Mutating a minibinder against a Legionella phosphoesterase

The target is the Swiss Army Knife 2H phosphoesterase domain-containing protein from Legionella.

Target sequence: MKEHFEQYNMIHLSCKTALNKAGTLKTEGLLEQCDNYCYLKIDDDYIHLIYPILSAHYDVDKPDYFRLPEDVGAHISVIYPEENVTLNREHIGQKHFFRVDGLIKAKFGLKEYFVLSVTSPTLAVFRQKYYLDPKPTFKGQQVVFHITVGVRTEPDNIIIE

Starting binder: MSKKQELFAKKLEENGIEVTDELLEVFAEIVDLKEENMKEDFDESMLQIIINYYVDEIKQDGSDAFVDWKLEEIESLKESLEAQQ

Predicted complex (target, then binder):
């Protein structure tokens, strides 16, 4: 039985400045693969230009995707490694388009993820070619396609005063 | 009109959208390029999903905006496919 998408304290954010900035960026990317991980590589400006806007309004850190030259940068996860499919290389370089649907804050454990939710019918059908659910599954949970533009780790101590 | 264009035109009519030569021409070109881009990953179920998605885009943003966006996607796909050769 497949798990259905569940809302993990999901809050839609109405930061118009961030959404307007997203509207200026190309909504396309190229499929890339690292081992059993498949992702759509997109314009790094999704993080470089949107994260500063978010950090002005929220307590948020920049995603850790730019430490080394080989790091993935801005991306949309398409097939997570734990989904354990054998990927062929014929799809590397396929171009896919997406639509940015909104800005969401979602809690998962001690982390809050600030993400642009996206829709891409071609990525959804691509997953189905590997007999996967149209929506990605991360650690047993269905998630929407998304671009992570910020991350916050909640403090484990509350200091009153 | 190709069979793909007939399917799109029917869906446009079902949703009260004026069928124009411009919409049909842009649709045919973008779909042909997507077939080339995805090869065997592109099938009839993909075509139906794309048609529904395009109709929703037109309902939300209007036909002129849809055409502008698809012309940009067409150029981007052409560049990507040329780079692969």
């Amino acid at each position: 039985m497949k798990e259905h998408f569940e809302q993990y304290n999901m809050i839609h954010l109405s930061c118009k400045t961030a959404l307007n900035k997203a509207g200026t960026l190309k909504t396309e990317g190229l499929l890339e693969q690292c081992d059993n991980y498949c992702y759509l590589k997109i314009d790094d400006d999704y993080i470089h230009l949107i994260y500063p806007i978010l950090s002005a309004h929220y307590d948020v850190d920049k995603p850790d995707y730019f430490r080394l030259p080989e790091d993935v940068g801005a991306h949309i996860s398409v097939i997570y490694p734990e989904e354990n499919v054998t990927l062929n290389r014929e799809h590397i370089g396929q171009k896919h388009f997406f639509r940015v649907d909104g800005l969401i804050k979602a809690k998962f454990g001690l982390k809050e993820y600030f993400v642009l939710s996206v829709t891409s019918p071609t990525l959804a059908v691509f997953r189905q070619k590997y007999y996967l659910d149209p929506k990605p599954t991360f650690k047993g949970q269905q998630v929407v396609f998304h671009i992570t533009v910020g991350v916050r780790t909640e403090p484990d101590n509350i200091i009153i005063e | 009109m190709s069979k793909k264009q007939e399917l799109f035109a029917k869906k446009l009519e079902e949703n009260g959208i004026e069928v124009t030569d411009e919409l049909l021409e842009v649709f045919a070109e973008i779909v042909d390029l997507k077939e080339e881009n995805m090869k065997e990953d592109f099938d009839e179920s993909m075509l139906q999903i794309i048609i529904n998605y395009y109709v929703d885009e037109i309902k939300q943003d209007g036909s002129d905006a849809f055409v502008d966006w698809k012309l940009e996607e067409i150029e981007s796909l052409k560049e990507s496919l040329e780079a692969q050769q």

All structures and binding outcomes here are computed predictions, with no experimental measurements behind them.

1. Q: If the starting binder, our first template, carried Q60->Y and L77->W, would binding get stronger? A: No, it is predicted to weaken greatly. Binder Q60 grazes target R99, and L77 rests against target K95 and F97. With both enlarged, the binder cannot be placed reliably. Crowding is plausible, but neither mutation can be singled out.

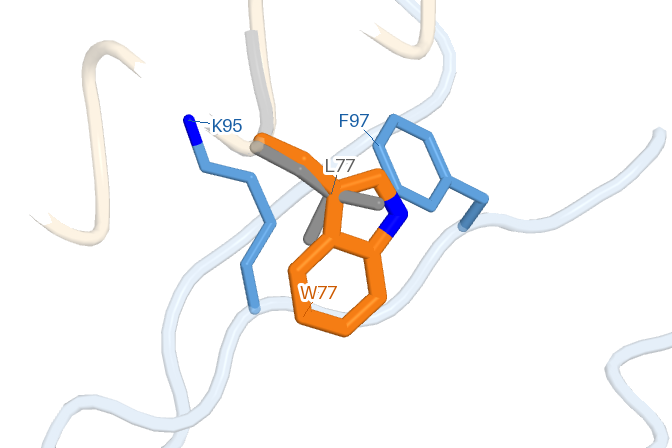
L77->W overlaid on the earlier pose beside K95 and F97, with the old side chain gray, the new one orange and target residues blue. In every panel, a dashed line is a polar contact in that particular model; the discussion ignores those that don't recur across predictions.

2. Q: Do M46->A and E73->Q leave the target bound more firmly? A: Yes, more firmly in the prediction, and both enter the template. In helix 3, alanine keeps methionine's contact with target V125 but gives up T122. In helix 4, glutamine lies against target F97 as glutamate did. Shedding bulk or removing a charge beside that ring may help; this step cannot separate them.

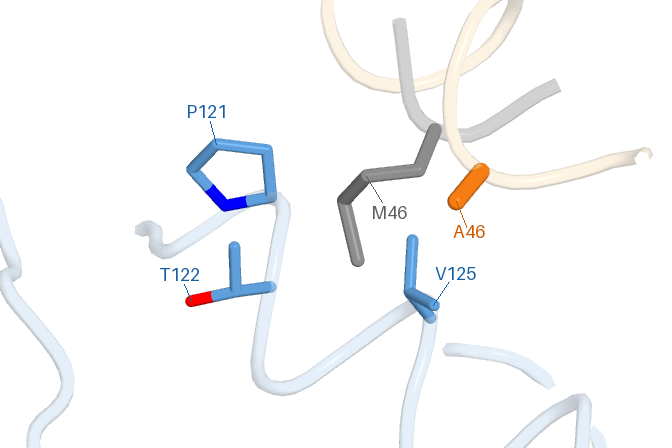
M46->A with target P121, T122 and V125.

3. Q: Does L12->M make the binder bind better? A: No, predicted binding stays about the same. Neither side chain at this helix 1 position makes lasting contact with the target, so L12 stays.

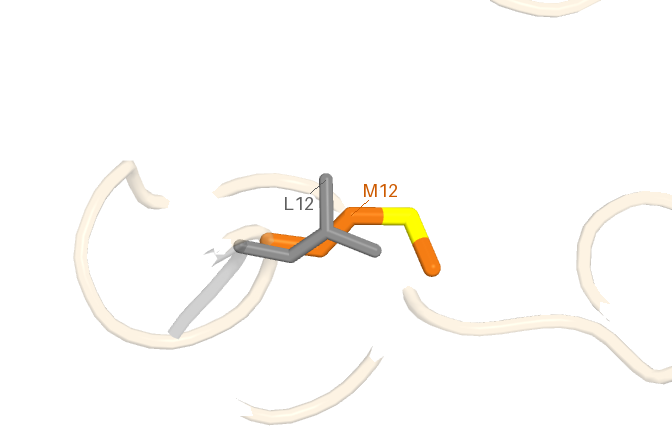
L12->M, with no target residue near enough to draw.

4. Q: Does the variant with I49->L and S80->P bind more tightly than the template? A: No, modelled binding is weaker. Leucine keeps target V125 and adds A124, while proline loses serine's contact with target K95. Proline lacks a backbone NH and may disturb helix 4, though either mutation could be responsible.

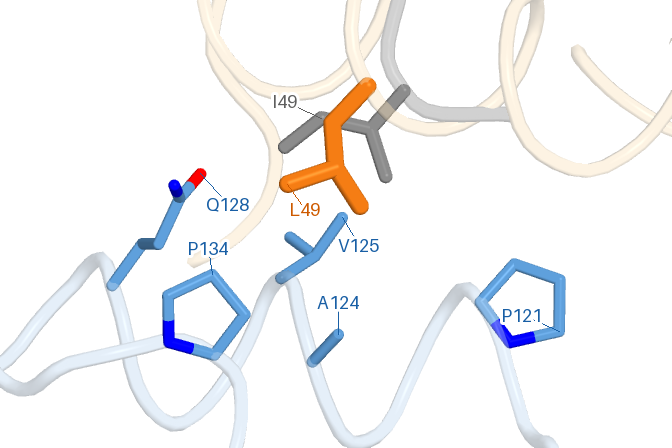
I49->L with target P121, A124, V125, Q128 and P134.

5. Q: Would A46->V strengthen binding? A: No, it is expected to weaken sharply. Valine still touches target V125, but binder M38, E40 and D41 lose contacts with target H96, K129 and F126, respectively. A new salt bridge from binder D43 to target K129 apparently cannot compensate. Valine's branching close to the backbone may displace the neighbouring loop.

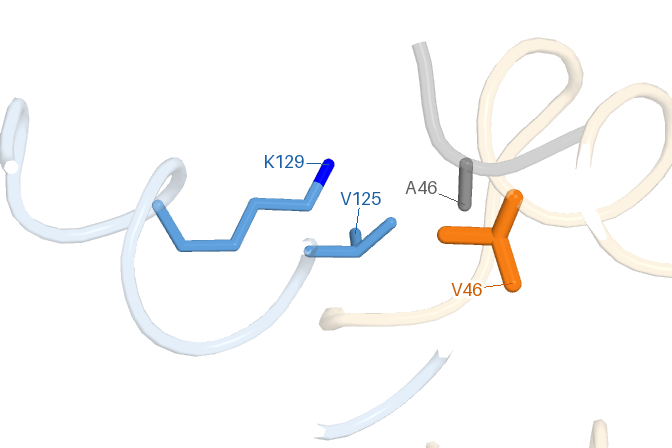
A46->V with target V125 and K129.

6. Q: Do S76->W and S80->M give a firmer hold? A: No, the predicted hold is far less firm, and no dependable binding position emerges. Binder S76 hydrogen-bonds to target E28 and K95 and touches F97, while S80 sits against K95. Tryptophan cannot supply serine's hydroxyl, and either larger residue might push helix 4 off the target's strands.

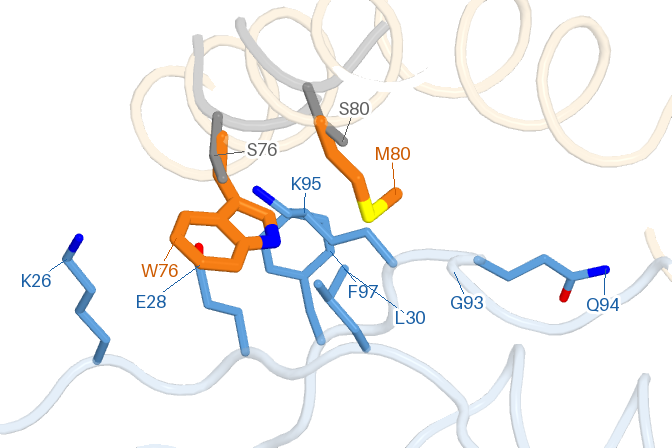
S76->W and S80->M overlaid on the earlier pose, with target K26, E28, L30, G93, Q94, K95 and F97.

7. Q: Does Q73->T improve binding? A: No, computed binding is much worse. Glutamine lies against target F97; with threonine, the binder's placement becomes uncertain. Glutamate also reaches that ring, which suggests the position needs a longer side chain, unbranched near the backbone.

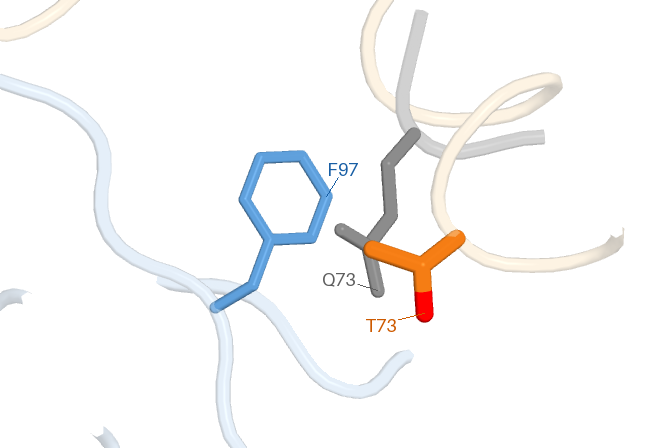
Q73->T beside target F97.

8. Q: Does the Q84->R variant bind more tightly? A: Yes, it is predicted to, and it becomes the template. Near the end of helix 4, glutamine brushes target G93, and arginine brushes both G93 and Q94. Its reach and hydrogen-bond donors may suit this strand, but such light contacts explain little.

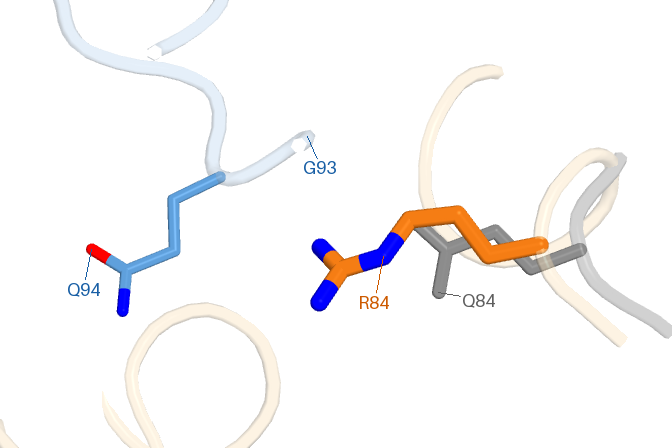
Q84->R with target G93 and Q94.

9. Q: With R84 in place, would A46->V make binding stronger? A: No, predicted binding again falls steeply. The contact with target V125 persists, but binder M38 loses target H96, and binder D41 loses target F126 and its salt bridge to K129. Despite new contacts with target K129 and T122, the repeated losses suggest that valine unsettles the surrounding fit.

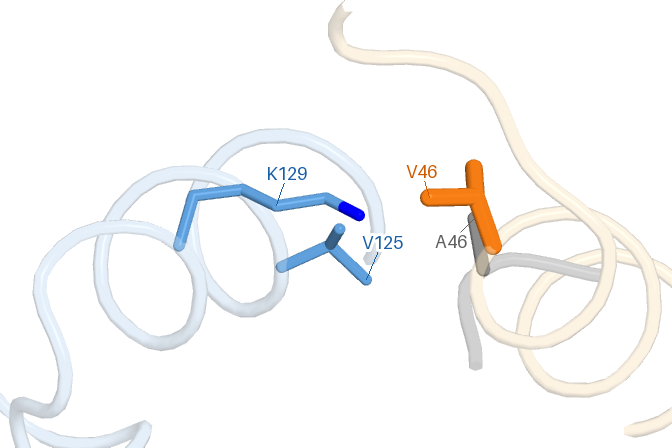
A46->V in the R84 binder, with target V125 and K129.

10. Q: Does K34->H leave the target more firmly bound? A: Yes, more firmly in the model, so H34 joins the template. Lysine in helix 2 touches target T122, whereas histidine touches both T122 and F97. Binder M38 also gains target F126, while binder I49 loses P121. A compact ring may fit well between the target's strand and helix.

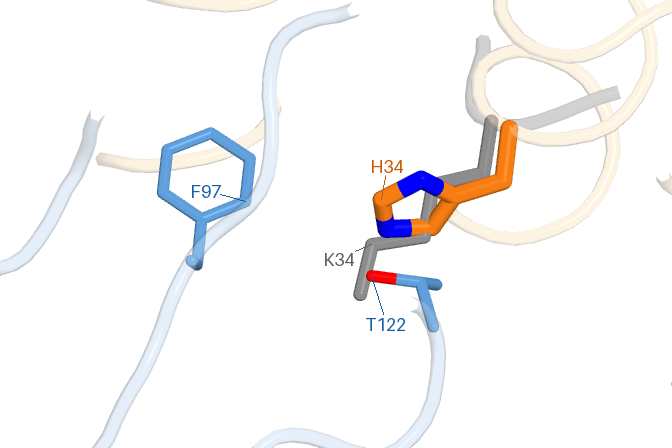
K34->H with target F97 and T122.

11. Q: Does V67->I make binding better? A: No, it is expected to stay about level. Neither residue at this helix 4 position steadily engages the target. Binder Y53 and Y54 pick up target A124 and P121, respectively, without clear benefit, and V67 remains.

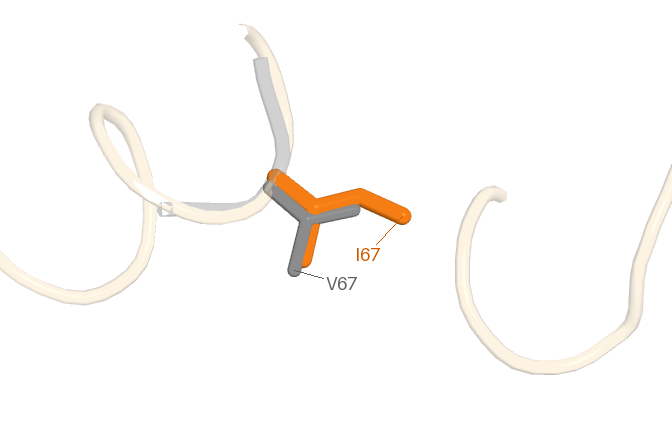
V67->I, with no target residue close enough to show.

12. Q: Do A46->S and Y53->W tighten binding? A: No, modelled binding is far weaker. Serine still meets target V125, and tryptophan adds target T119 to tyrosine's S120 and P121. The contacts do not explain the drop. A hydroxyl against nonpolar V125 or an oversized ring could each be costly.

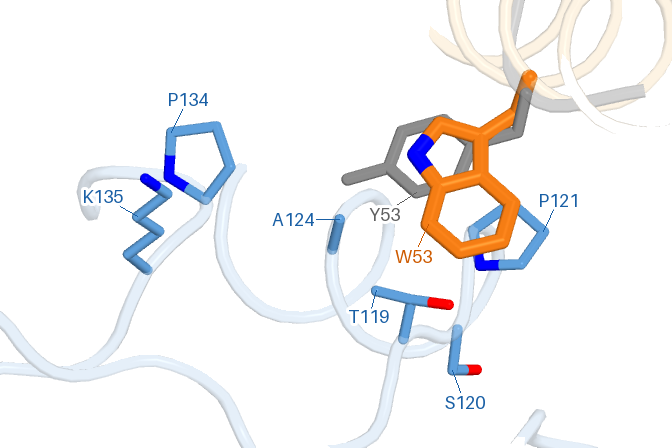
Y53->W with target T119, S120, P121, A124, P134 and K135.

13. Q: If the binder carried Y54->F, would binding strengthen? A: No, the prediction is about the same. Both rings only skim target P121, so the hydroxyl seems to matter little. The template keeps Y54.

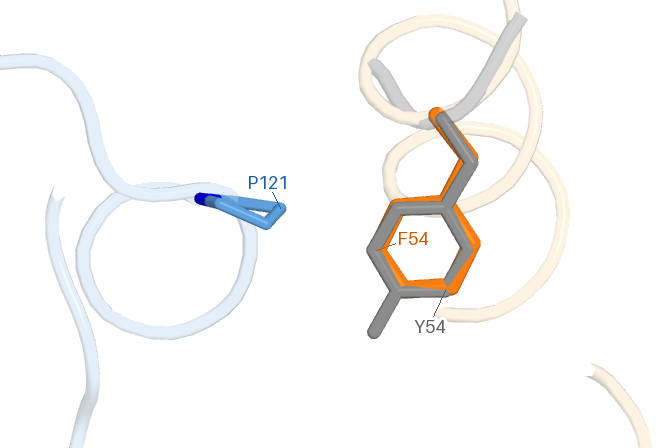
Y54->F beside target P121.

14. Q: Does I49->R hold the target more firmly? A: No, less firmly, as computed. Isoleucine nestles against target V125 and Q128. Arginine touches target P121, A124 and V125 and hydrogen-bonds to Q128. Burying a charge against that largely nonpolar patch may cost more than the hydrogen bond returns.

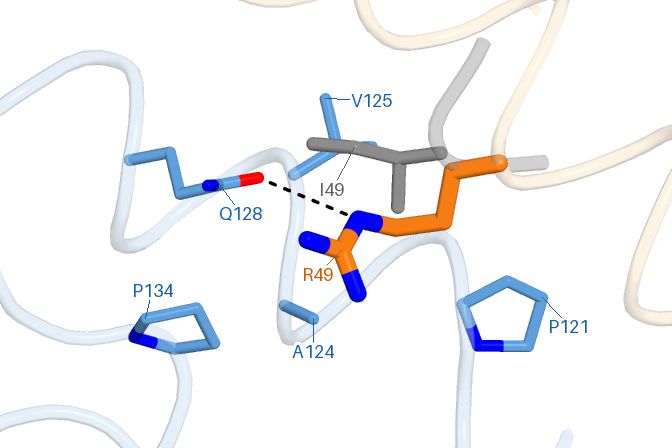
I49->R with target P121, A124, V125, Q128 and P134.

15. Q: Does H34->Y bind the target better? A: No, it is predicted to bind worse. Tyrosine meets target F97 and T122 just as histidine does, so the contacts give no clear cause. The larger ring may fit less comfortably.

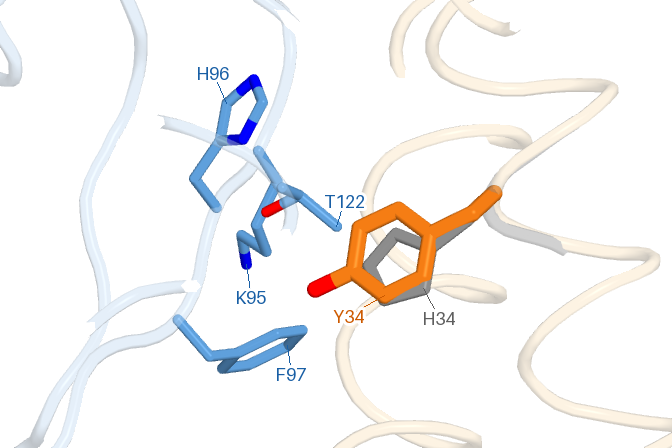
H34->Y with target K95, H96, F97 and T122.

16. Q: Does the variant with Y53->A and S80->E bind more tightly? A: No, predicted binding is essentially unchanged. Alanine keeps target P121 but loses S120, while glutamate keeps serine's contact with target K95 and adds a salt bridge to it. A loss and a gain may cancel, or both may be minor. Neither mutation is kept.

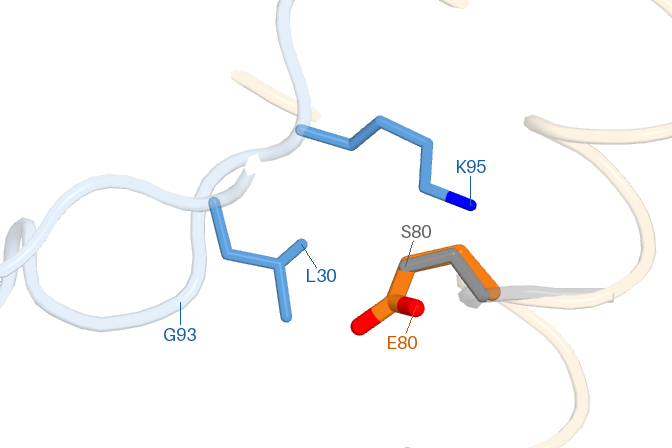
S80->E with target L30, G93 and K95.

The best design carries K34->H, M46->A, E73->Q and Q84->R. Its interface is modelled with confidence, and it is predicted to bind far better than the starting binder.

Final binder: MSKKQELFAKKLEENGIEVTDELLEVFAEIVDLHEENMKEDFDESALQIIINYYVDEIKQDGSDAFVDWKLEQIESLKESLEARQ

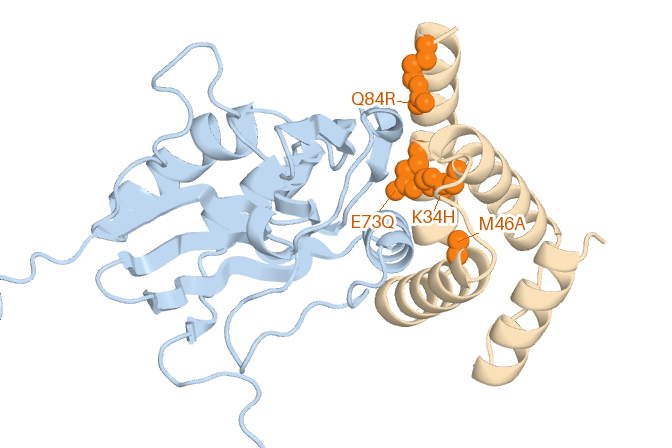
The final complex, with the target pale blue, the binder pale orange and side chains that differ from the start as orange spheres.

On the target's strands, the predictions favor a close fit from helix 4: binder Q73 and L77 against target F97, a small hydroxyl at S76 bonding to target E28 and K95, and S80 against K95. Binder R84 hydrogen-bonds to the backbone of target G93 in the final model.

Between strand and helix, they favor binder H34 over lysine or tyrosine, touching target F97 and T122. Binder N37, M38 and D41, never mutated here, also engage this region, with M38 spanning target Q94, H96, T122, V125 and F126. Against target V125, the favored side chains are nonpolar: a small alanine at binder position 46 and isoleucine at 49.

The predictions argue against valine at binder position 46, arginine at 49, threonine at 73 and tyrosine at 34. Proline at 80, serine at 46 and bulkier residues at 53, 60, 76, 77 and 80 are also suspect, although they appear only in paired mutations. Extra contacts alone do not reliably improve predicted binding.